User: The target is a ChsH2 C-terminal OB-fold domain-containing protein from Mycobacteriales: MKELGELSLGRSLLLQLDGQSPRLAASRCPSCGDVRIPQREVCCNHQVTCEPIQLSGLGTIYEAVHISLPPSGFDEPFWAGFIDLEEGPRFFAQIGCEPGEGNPEHGEVVEMFVEPIGSAESQILAPVFRRVGSHAAL

The starting binder is a nanobody, numbered sequentially: EVQLVESGGGLVQAGGSLGLSCSASGLTGIIMAMGWYRQAPGKQREFVARILLSGITEYADTVKGRFTISRDNAKNTVYLQMNSLKPEDTAVYYCSSRDEYRNEYWGQGTLVTVSS

Here is the predicted structure of the unmutated complex.
């Protein structure tokens, strides 16, 4: 198992099992089903040990913003926003857009990929959410 | 308006089986999750099972291996197959749904009674 990225509390953001795509790391309370990022060892509401899980990467856009003036480490404008993951957590990440796609909108279904982001000189691997159906065949 | 309607509740002997269904109507958006909760007299409502948009299923530890949740996406209907029922499973069972805006919808419940 390989850890990718890091949250502010030193917990791994992404976990990768051998031969699989990386997934978001989370915890779930077995009593109430509450899912948290970053992972918790104990459920705050039920004082039971939480189960480590990996999330599907499927969710919907809650809010998207266009970053018109890219920060240091990025060469071009990009979209980012809050994603409501199907398991419950709201997660902030870059939103990828294909050429010819419209602007990301509230409620659109997205799927996570792990992609290089940033300038050619300083790329890092990070979650990028892309709209499902933007690649749909006729 | 959104309505969730449970059916299939009733009286069953311990060790028996019962199937619940829940039909959702009036939904105009995306169903991110559908599931079942239950409330026994004098107790707090507790999670039983849910199925997510991706098809992932989740179960409370108390029902794992005995209950199976499934969903018909085309009909916006969720099912709960309950096997090996115990008197402790006696409760009002509530269907729930969560949409893409985190709105939660609840049915009025169906009573399941498991006699010893």
């Amino acid at each position: 198992m390989k850890e990718l990225g890091e949250l502010s509390l030193g917990r791994s953001l992404l976990l990768q099992l051998d031969g699989q795509s990386p997934r978001l790391a989370a915890s779930r309370c077995p009593s109430c089903g509450d899912v948290r990022i970053p992972q918790r060892e104990v459920c705050c509401n039920h004082q039971v040990t939480c189960e480590p899980i990996q999330l599907s990467g499927l969710g919907t856009i809650y809010e998207a913003v266009h970053i018109s003036l890219p920060p240091s480490g990025f060469d071009e404008p990009f979209w980012a926003g809050f994603i409501d993951l199907e398991e419950g957590p709201r997660f902030f990440a870059q939103i990828g857009c294909e050429p010819g796609e419209g602007n990301p909108e509230h409620g659109e279904v997205v799927e996570m990929f792990v992609e290089p982001i940033g300038s050619a000189e300083s790329q890092i691997l990070a979650p990028v959410f892309r709209r499902v159906g933007s690649h749909a065949a006729l | 308006e959104v309505q969730l309607v449970e059916s299939g509740g009733g009286l069953v002997q311990a060790g028996g089986s019962l199937g619940l269904s829940c039909s959702a109507s009036g939904l105009t958006g995306i169903i991110m999750a559908m599931g079942w909760y239950r409330q026994a007299p004098g107790k707090q409502r507790e999670f039983v099972a849910r199925i997510l948009l991706s098809g992932i299923t989740e179960y409370a530890d108390t029902v794992k291996g005995r209950f199976t949740i499934s969903r018909d996406n085309a009909k916006n209907t969720v099912y709960l197959q309950m096997n090996s029922l115990k008197p402790e499973d006696t409760a009002v069972y509530y269907c729930s749904s969560r949409d893409e805006y985190r709105n939660e919808y609840w049915g009025q419940g169906t009573l399941v009674t498991v006699s010893s």

All structures and binding effects here are computed, not measured.

Binder G55 has no steady target contact, while E100 rests against target T60 and hydrogen-bonds to it through its own backbone. Does the G55M/E100Q variant weaken or strengthen the association?

Expert: It is predicted to strengthen it, making this the best design so far. Q100 keeps the backbone bond and adds a hydrogen bond to target G107's backbone, plausibly because an amide can donate one where glutamate cannot. M55 makes no steady contact, and binder L53 and E58 lose some packing. Neither mutation can be credited alone.

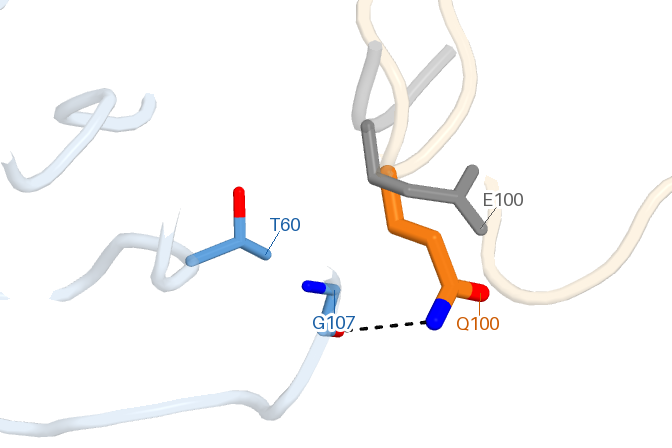
E100Q beside target T60 and G107, with the old side chain gray, the new one orange and target residues blue. These views use one predicted model apiece and draw its polar contacts as dashes; only those that persist from model to model count as bonds in the text.

User: Binder M32 lies against target G59, T60 and E86, Q100 bonds to target T60 and G107, and Y101 touches target H106 and G107. Is binding stronger or weaker with M32R/Q100L/Y101L?

Expert: Far weaker, by prediction. No reliable pose emerges, so I can only infer why: leucine cannot make glutamine's side-chain hydrogen bond, and arginine may fit methionine's space poorly.

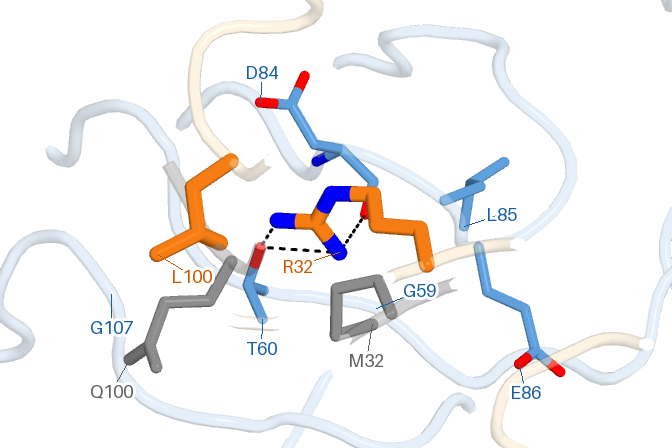
M32R and Q100L near target G59, T60, E86 and G107.

User: Binder R50 hydrogen-bonds to target G33's backbone, L52 leans on target E86 and E87, and Q100 bonds to target T60 and G107. Would you keep R50Q/L52K/Q100T or drop it?

Expert: Drop it; predicted binding suffers badly. The binder cannot be placed with confidence. The shorter Q50 and T100 may fail to reach the target backbone.

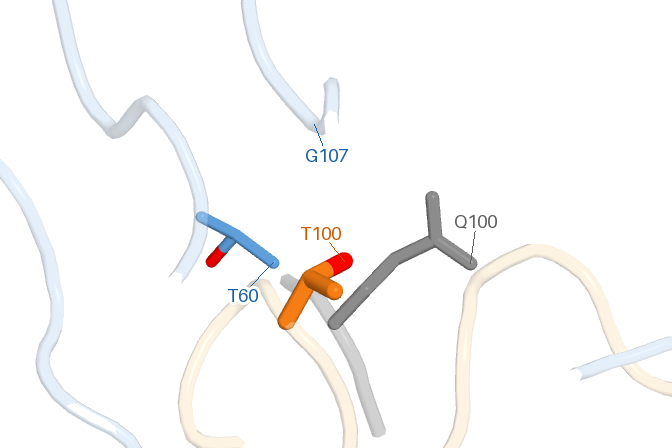
Q100T beside target T60 and G107.

User: Binder R102, in CDR3, forms a salt bridge with target D84 and a hydrogen bond to target G88's backbone, close to the target's positive R90. L52 touches target E86 and E87. Does L52I/R102Y make a better binder?

Expert: No, a much worse one is predicted, with no dependable pose. Tyrosine cannot form the salt bridge, which may matter, though isoleucine's different branching could also hurt.

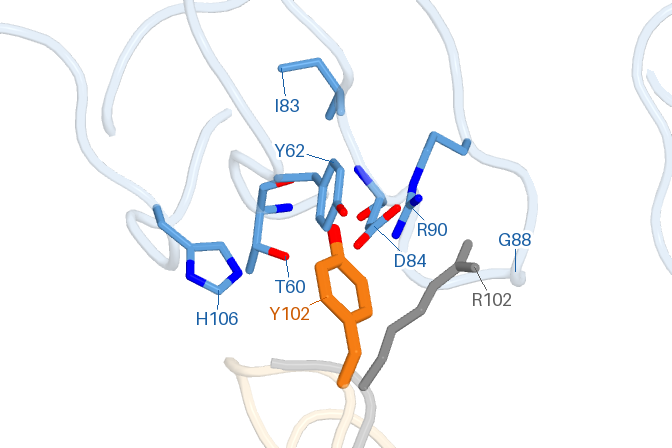
R102Y laid onto the earlier design's pose, near target D84, G88 and R90.

User: In the binder's CDR2, L52 contacts target E86 and E87, E58 only grazes target R28 and E87, and Y59 has no steady contact. Does L52F/E58N/Y59I push affinity up or down?

Expert: Up, in the prediction, so this becomes the best design so far. F52 keeps leucine's partners. N58 hydrogen-bonds to target R28 and the backbone of target G33, and I59's backbone also bonds to that arginine. Elsewhere, binder I56 meets target S56, binder D61 gains a backbone bond with target P30, and binder K64 forms a salt bridge with target E51. Together, the mutations seem to seat this stretch more closely.

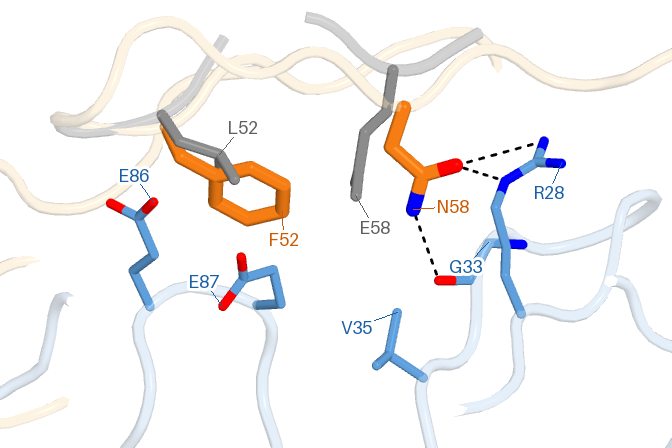
E58N and L52F with target R28, G33, E86 and E87.

User: Binder N58 now bonds to target R28 and G33, and Q100 to target T60 and G107. Does N58F/Q100S weaken or strengthen the association?

Expert: It greatly weakens the modelled association. F58 lies against target R28, V35 and I53 without asparagine's hydrogen bonds, and S100 holds target T60 but loses G107. The backbone bonds from binder I59 and D61 also vanish. Added packing apparently cannot replace these polar links.

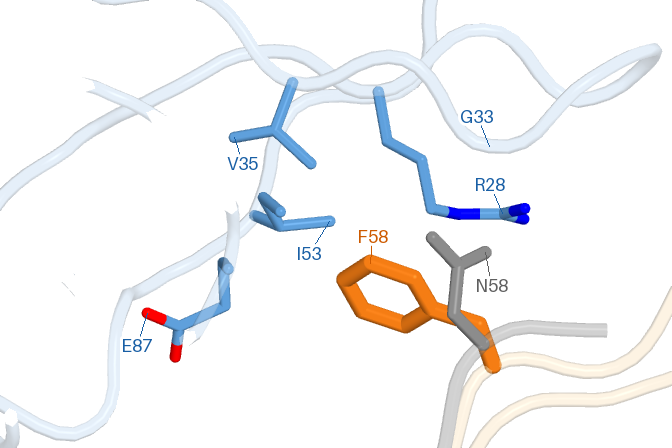
N58F among target R28, G33, V35 and I53.

User: Binder S54 hydrogen-bonds to target E86 through both backbone and side chain, and R102 engages target D84 and G88. Pick the word for S54D/R102N binding: stronger or weaker?

Expert: Weaker, by a large predicted margin, and the pose is uncertain. D54 would put a negative charge beside target E86, while N102 gives up the salt bridge. Either could be costly.

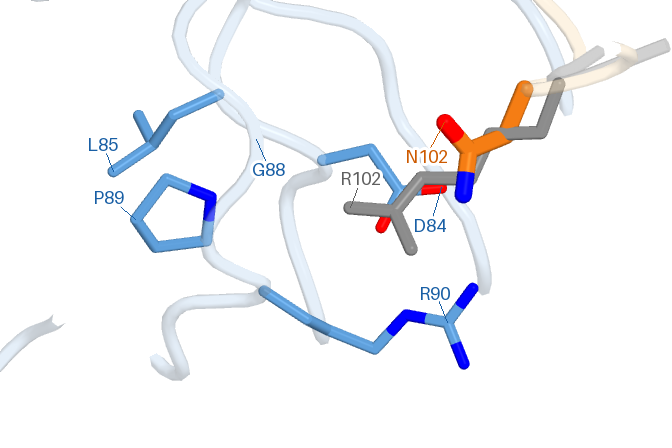
R102N near target D84, G88 and R90.

User: Binder I30, in CDR1, brushes target V109. L53 sits against target L58, with its backbone bonded to target E86. Would you keep I30F/L53D?

Expert: Drop it; computed binding falls sharply. Without a trustworthy pose, my guess is that charged aspartate suits the hydrophobic target L58 poorly, though F30 may contribute.

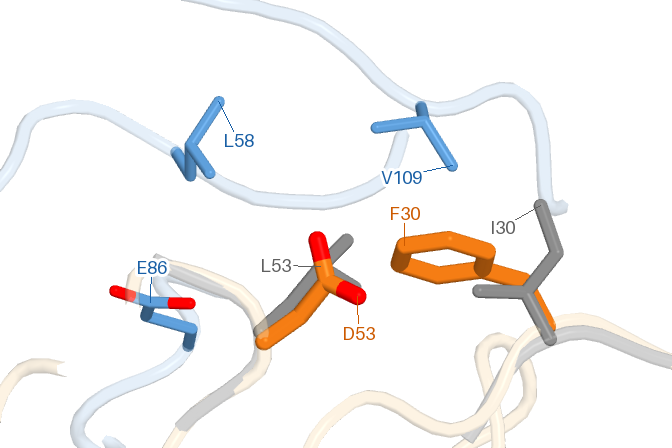
L53D and I30F laid onto the earlier design's pose, near target L58, E86 and V109.

User: Binder F52 touches target E86 and E87, Y101 touches target H106 and G107, and R102 bonds to target D84 and G88. Does F52W/Y101F/R102K improve the binder?

Expert: No, it is predicted to be far worse, with no clear placement. Even conservative changes alter shape: lysine keeps the charge but lacks arginine's flat array of hydrogen-bond donors, and tryptophan may be too bulky.

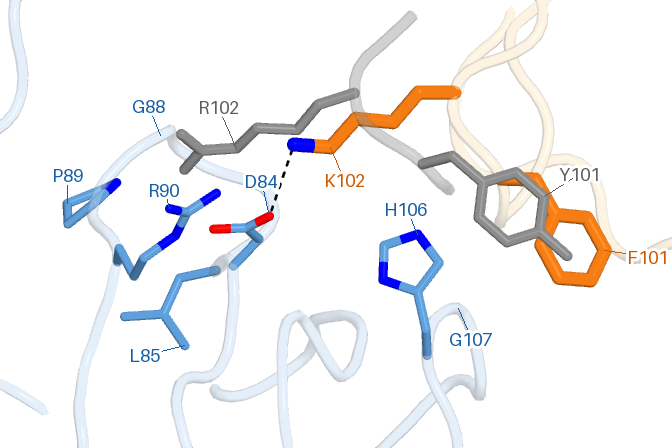
R102K and Y101F with target D84, G88, H106 and G107.

User: Binder M32 rests on target G59 and T60, and Q100 bonds to target T60 and G107. Which way does M32L/Q100R push affinity?

Expert: Down, steeply, as modelled. L32 touches target T60 but loses G59, while R100 retains both bonds and adds packing against target G107. These modest contact changes don't explain so large a drop.

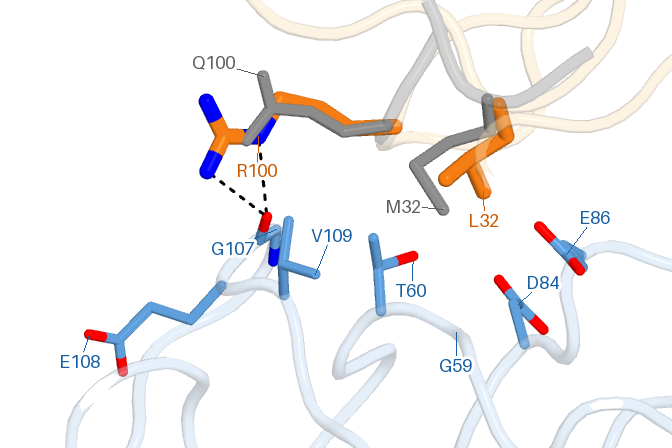
Q100R and M32L near target G59, T60 and G107.

User: Binder I30 grazes target V109, R50 now only skims target C32 and G33, and N58 bonds to target R28 and G33. Does I30E/R50Y/N58P weaken or strengthen the association?

Expert: It is expected to weaken it severely, and no credible pose is found. Proline removes asparagine's amide and constrains the backbone, making it a plausible cause, but the other mutations remain suspects.

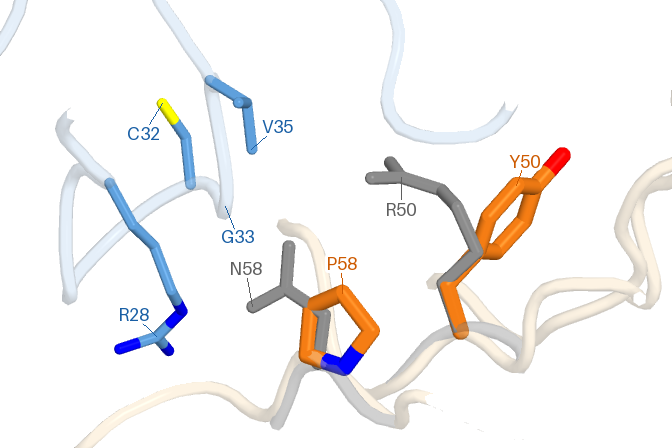
N58P and R50Y laid onto the earlier design's pose, near target R28, C32 and G33.

User: Binder I30 has that light contact with target V109, and I56 lies against target S56. Is I30Y/I56T binding stronger or weaker?

Expert: Stronger in the prediction, giving a new best design so far. Y30 settles against target V109, while T56 leaves target S56 and just brushes target E86 and E87. The larger ring may reach the valine better, although the two mutations' effects aren't separated.

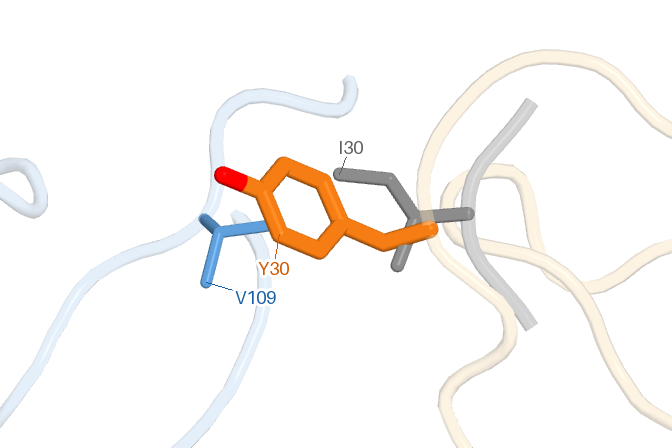
I30Y beside target V109.

User: Binder L53 contacts target L58 and E86, and Y101 lies against target H106 and G107. Would you keep L53F/Y101F or drop it?

Expert: Either way; predicted binding is about the same, so the best design so far stays. Both phenylalanines preserve the earlier contacts. This suggests that Y101's hydroxyl is dispensable, and that the F52W/Y101F/R102K loss owes more to its other mutations.

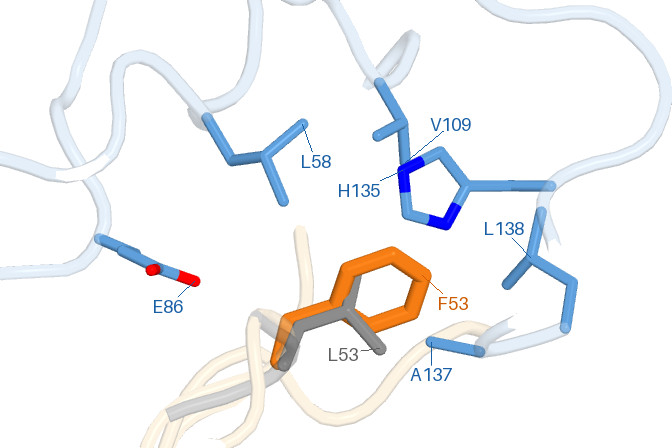
L53F near target L58, E86 and V109.

User: Binder R98 hydrogen-bonds to target E86's backbone, and R102 holds target D84 and G88. Does R98S/R102G make a better binder?

Expert: No, a far worse one by computation. Neither new residue keeps a steady contact, and binder Y101 loses target H106, although Q100 gains packing on target V109. Serine and glycine are probably too short to span the gaps the arginines bridge.

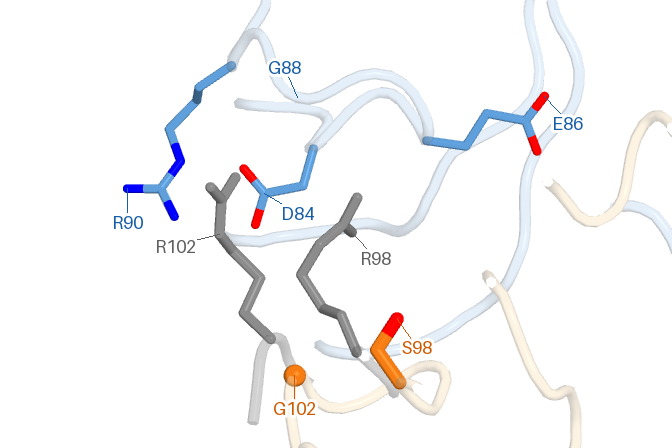
R102G and R98S with target D84, E86, G88 and R90.

User: Binder R50 skims target C32 and G33, Q100 bonds to target T60 and G107, and R102 to target D84 and G88. Does R50G/Q100N/R102H move affinity up or down?

Expert: Far down, in the prediction. G50 has no steady contact, and N100 keeps the bond to target G107 but loses T60. H102 hydrogen-bonds to target T60, D84 and the I61 backbone and touches target Y62 and H106, yet the salt bridge and G88 bond are gone. The new contacts seemingly cannot offset the combined losses.

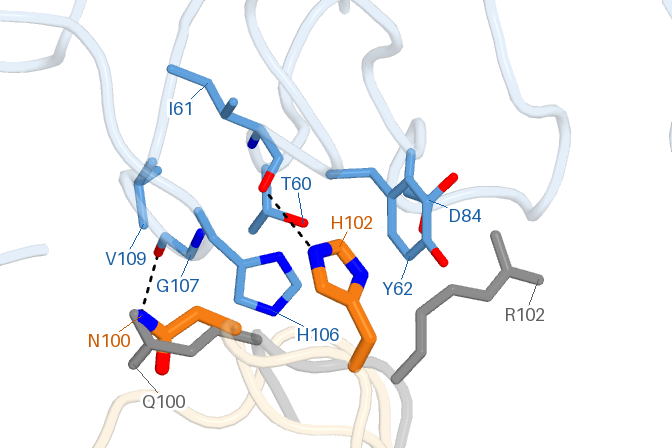
R102H and Q100N among target T60, Y62, D84, H106 and G107.

User: Binder F52 rests on target E86 and E87, and I59's backbone bonds to target R28. Does F52L/I59Y weaken or strengthen the association?

Expert: It markedly weakens the predicted association. L52 touches the same partners, but Y59 loses its bond, as do binder N58 with target R28 and G33, and binder D61 with target P30. N58 therefore seems to need support from F52, I59 or both.

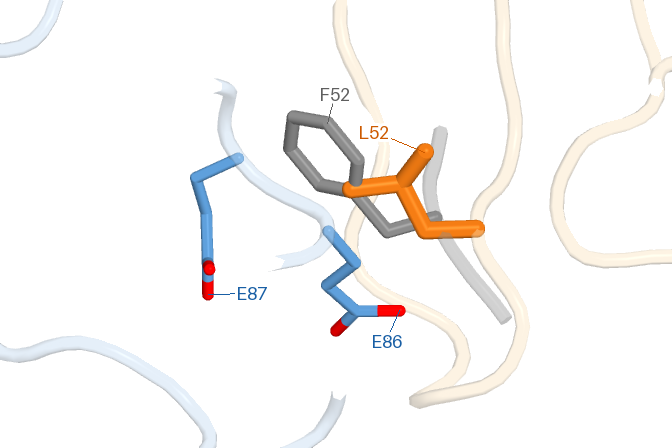
F52L beside target E86 and E87.

User: Which design is best overall?

Expert: The one carrying I30Y, L52F, G55M, I56T, E58N, Y59I and E100Q, which has a confidently modelled interface and is predicted to bind far better than the start: EVQLVESGGGLVQAGGSLGLSCSASGLTGYIMAMGWYRQAPGKQREFVARIFLSMTTNIADTVKGRFTISRDNAKNTVYLQMNSLKPEDTAVYYCSSRDQYRNEYWGQGTLVTVSS

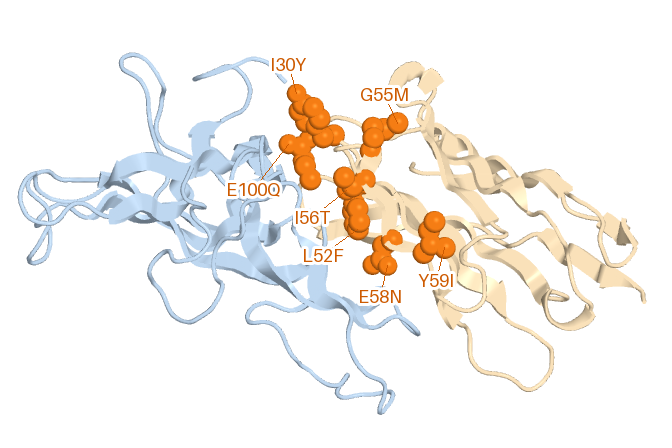
The final complex, with the target pale blue, the binder pale orange and side chains that differ from the start as orange spheres.

User: What does this target want from a binder?

Expert: The predictions favor well-placed polar groups flanked by packing, though mutations come in groups, so individual roles are inferred. In CDR3, they favor R102 for target D84 and G88, R98 for target E86's backbone, Q100's amide for target G107, and an aromatic ring at 101 against target H106.

In CDR2, they favor N58 together with F52 and I59 to engage target R28 and G33, a hydrophobic residue at 53 against target L58, and S54's hydroxyl for target E86. CDR1 supplies Y30 against target V109 and flexible M32 over target G59 and T60, while framework F47, D61 and K64 extend the interface.

They argue against acidic residues at binder 53 and 54, against replacing N58 or Q100, and against changing R102: every variant that does so, even with lysine, is predicted to bind far worse.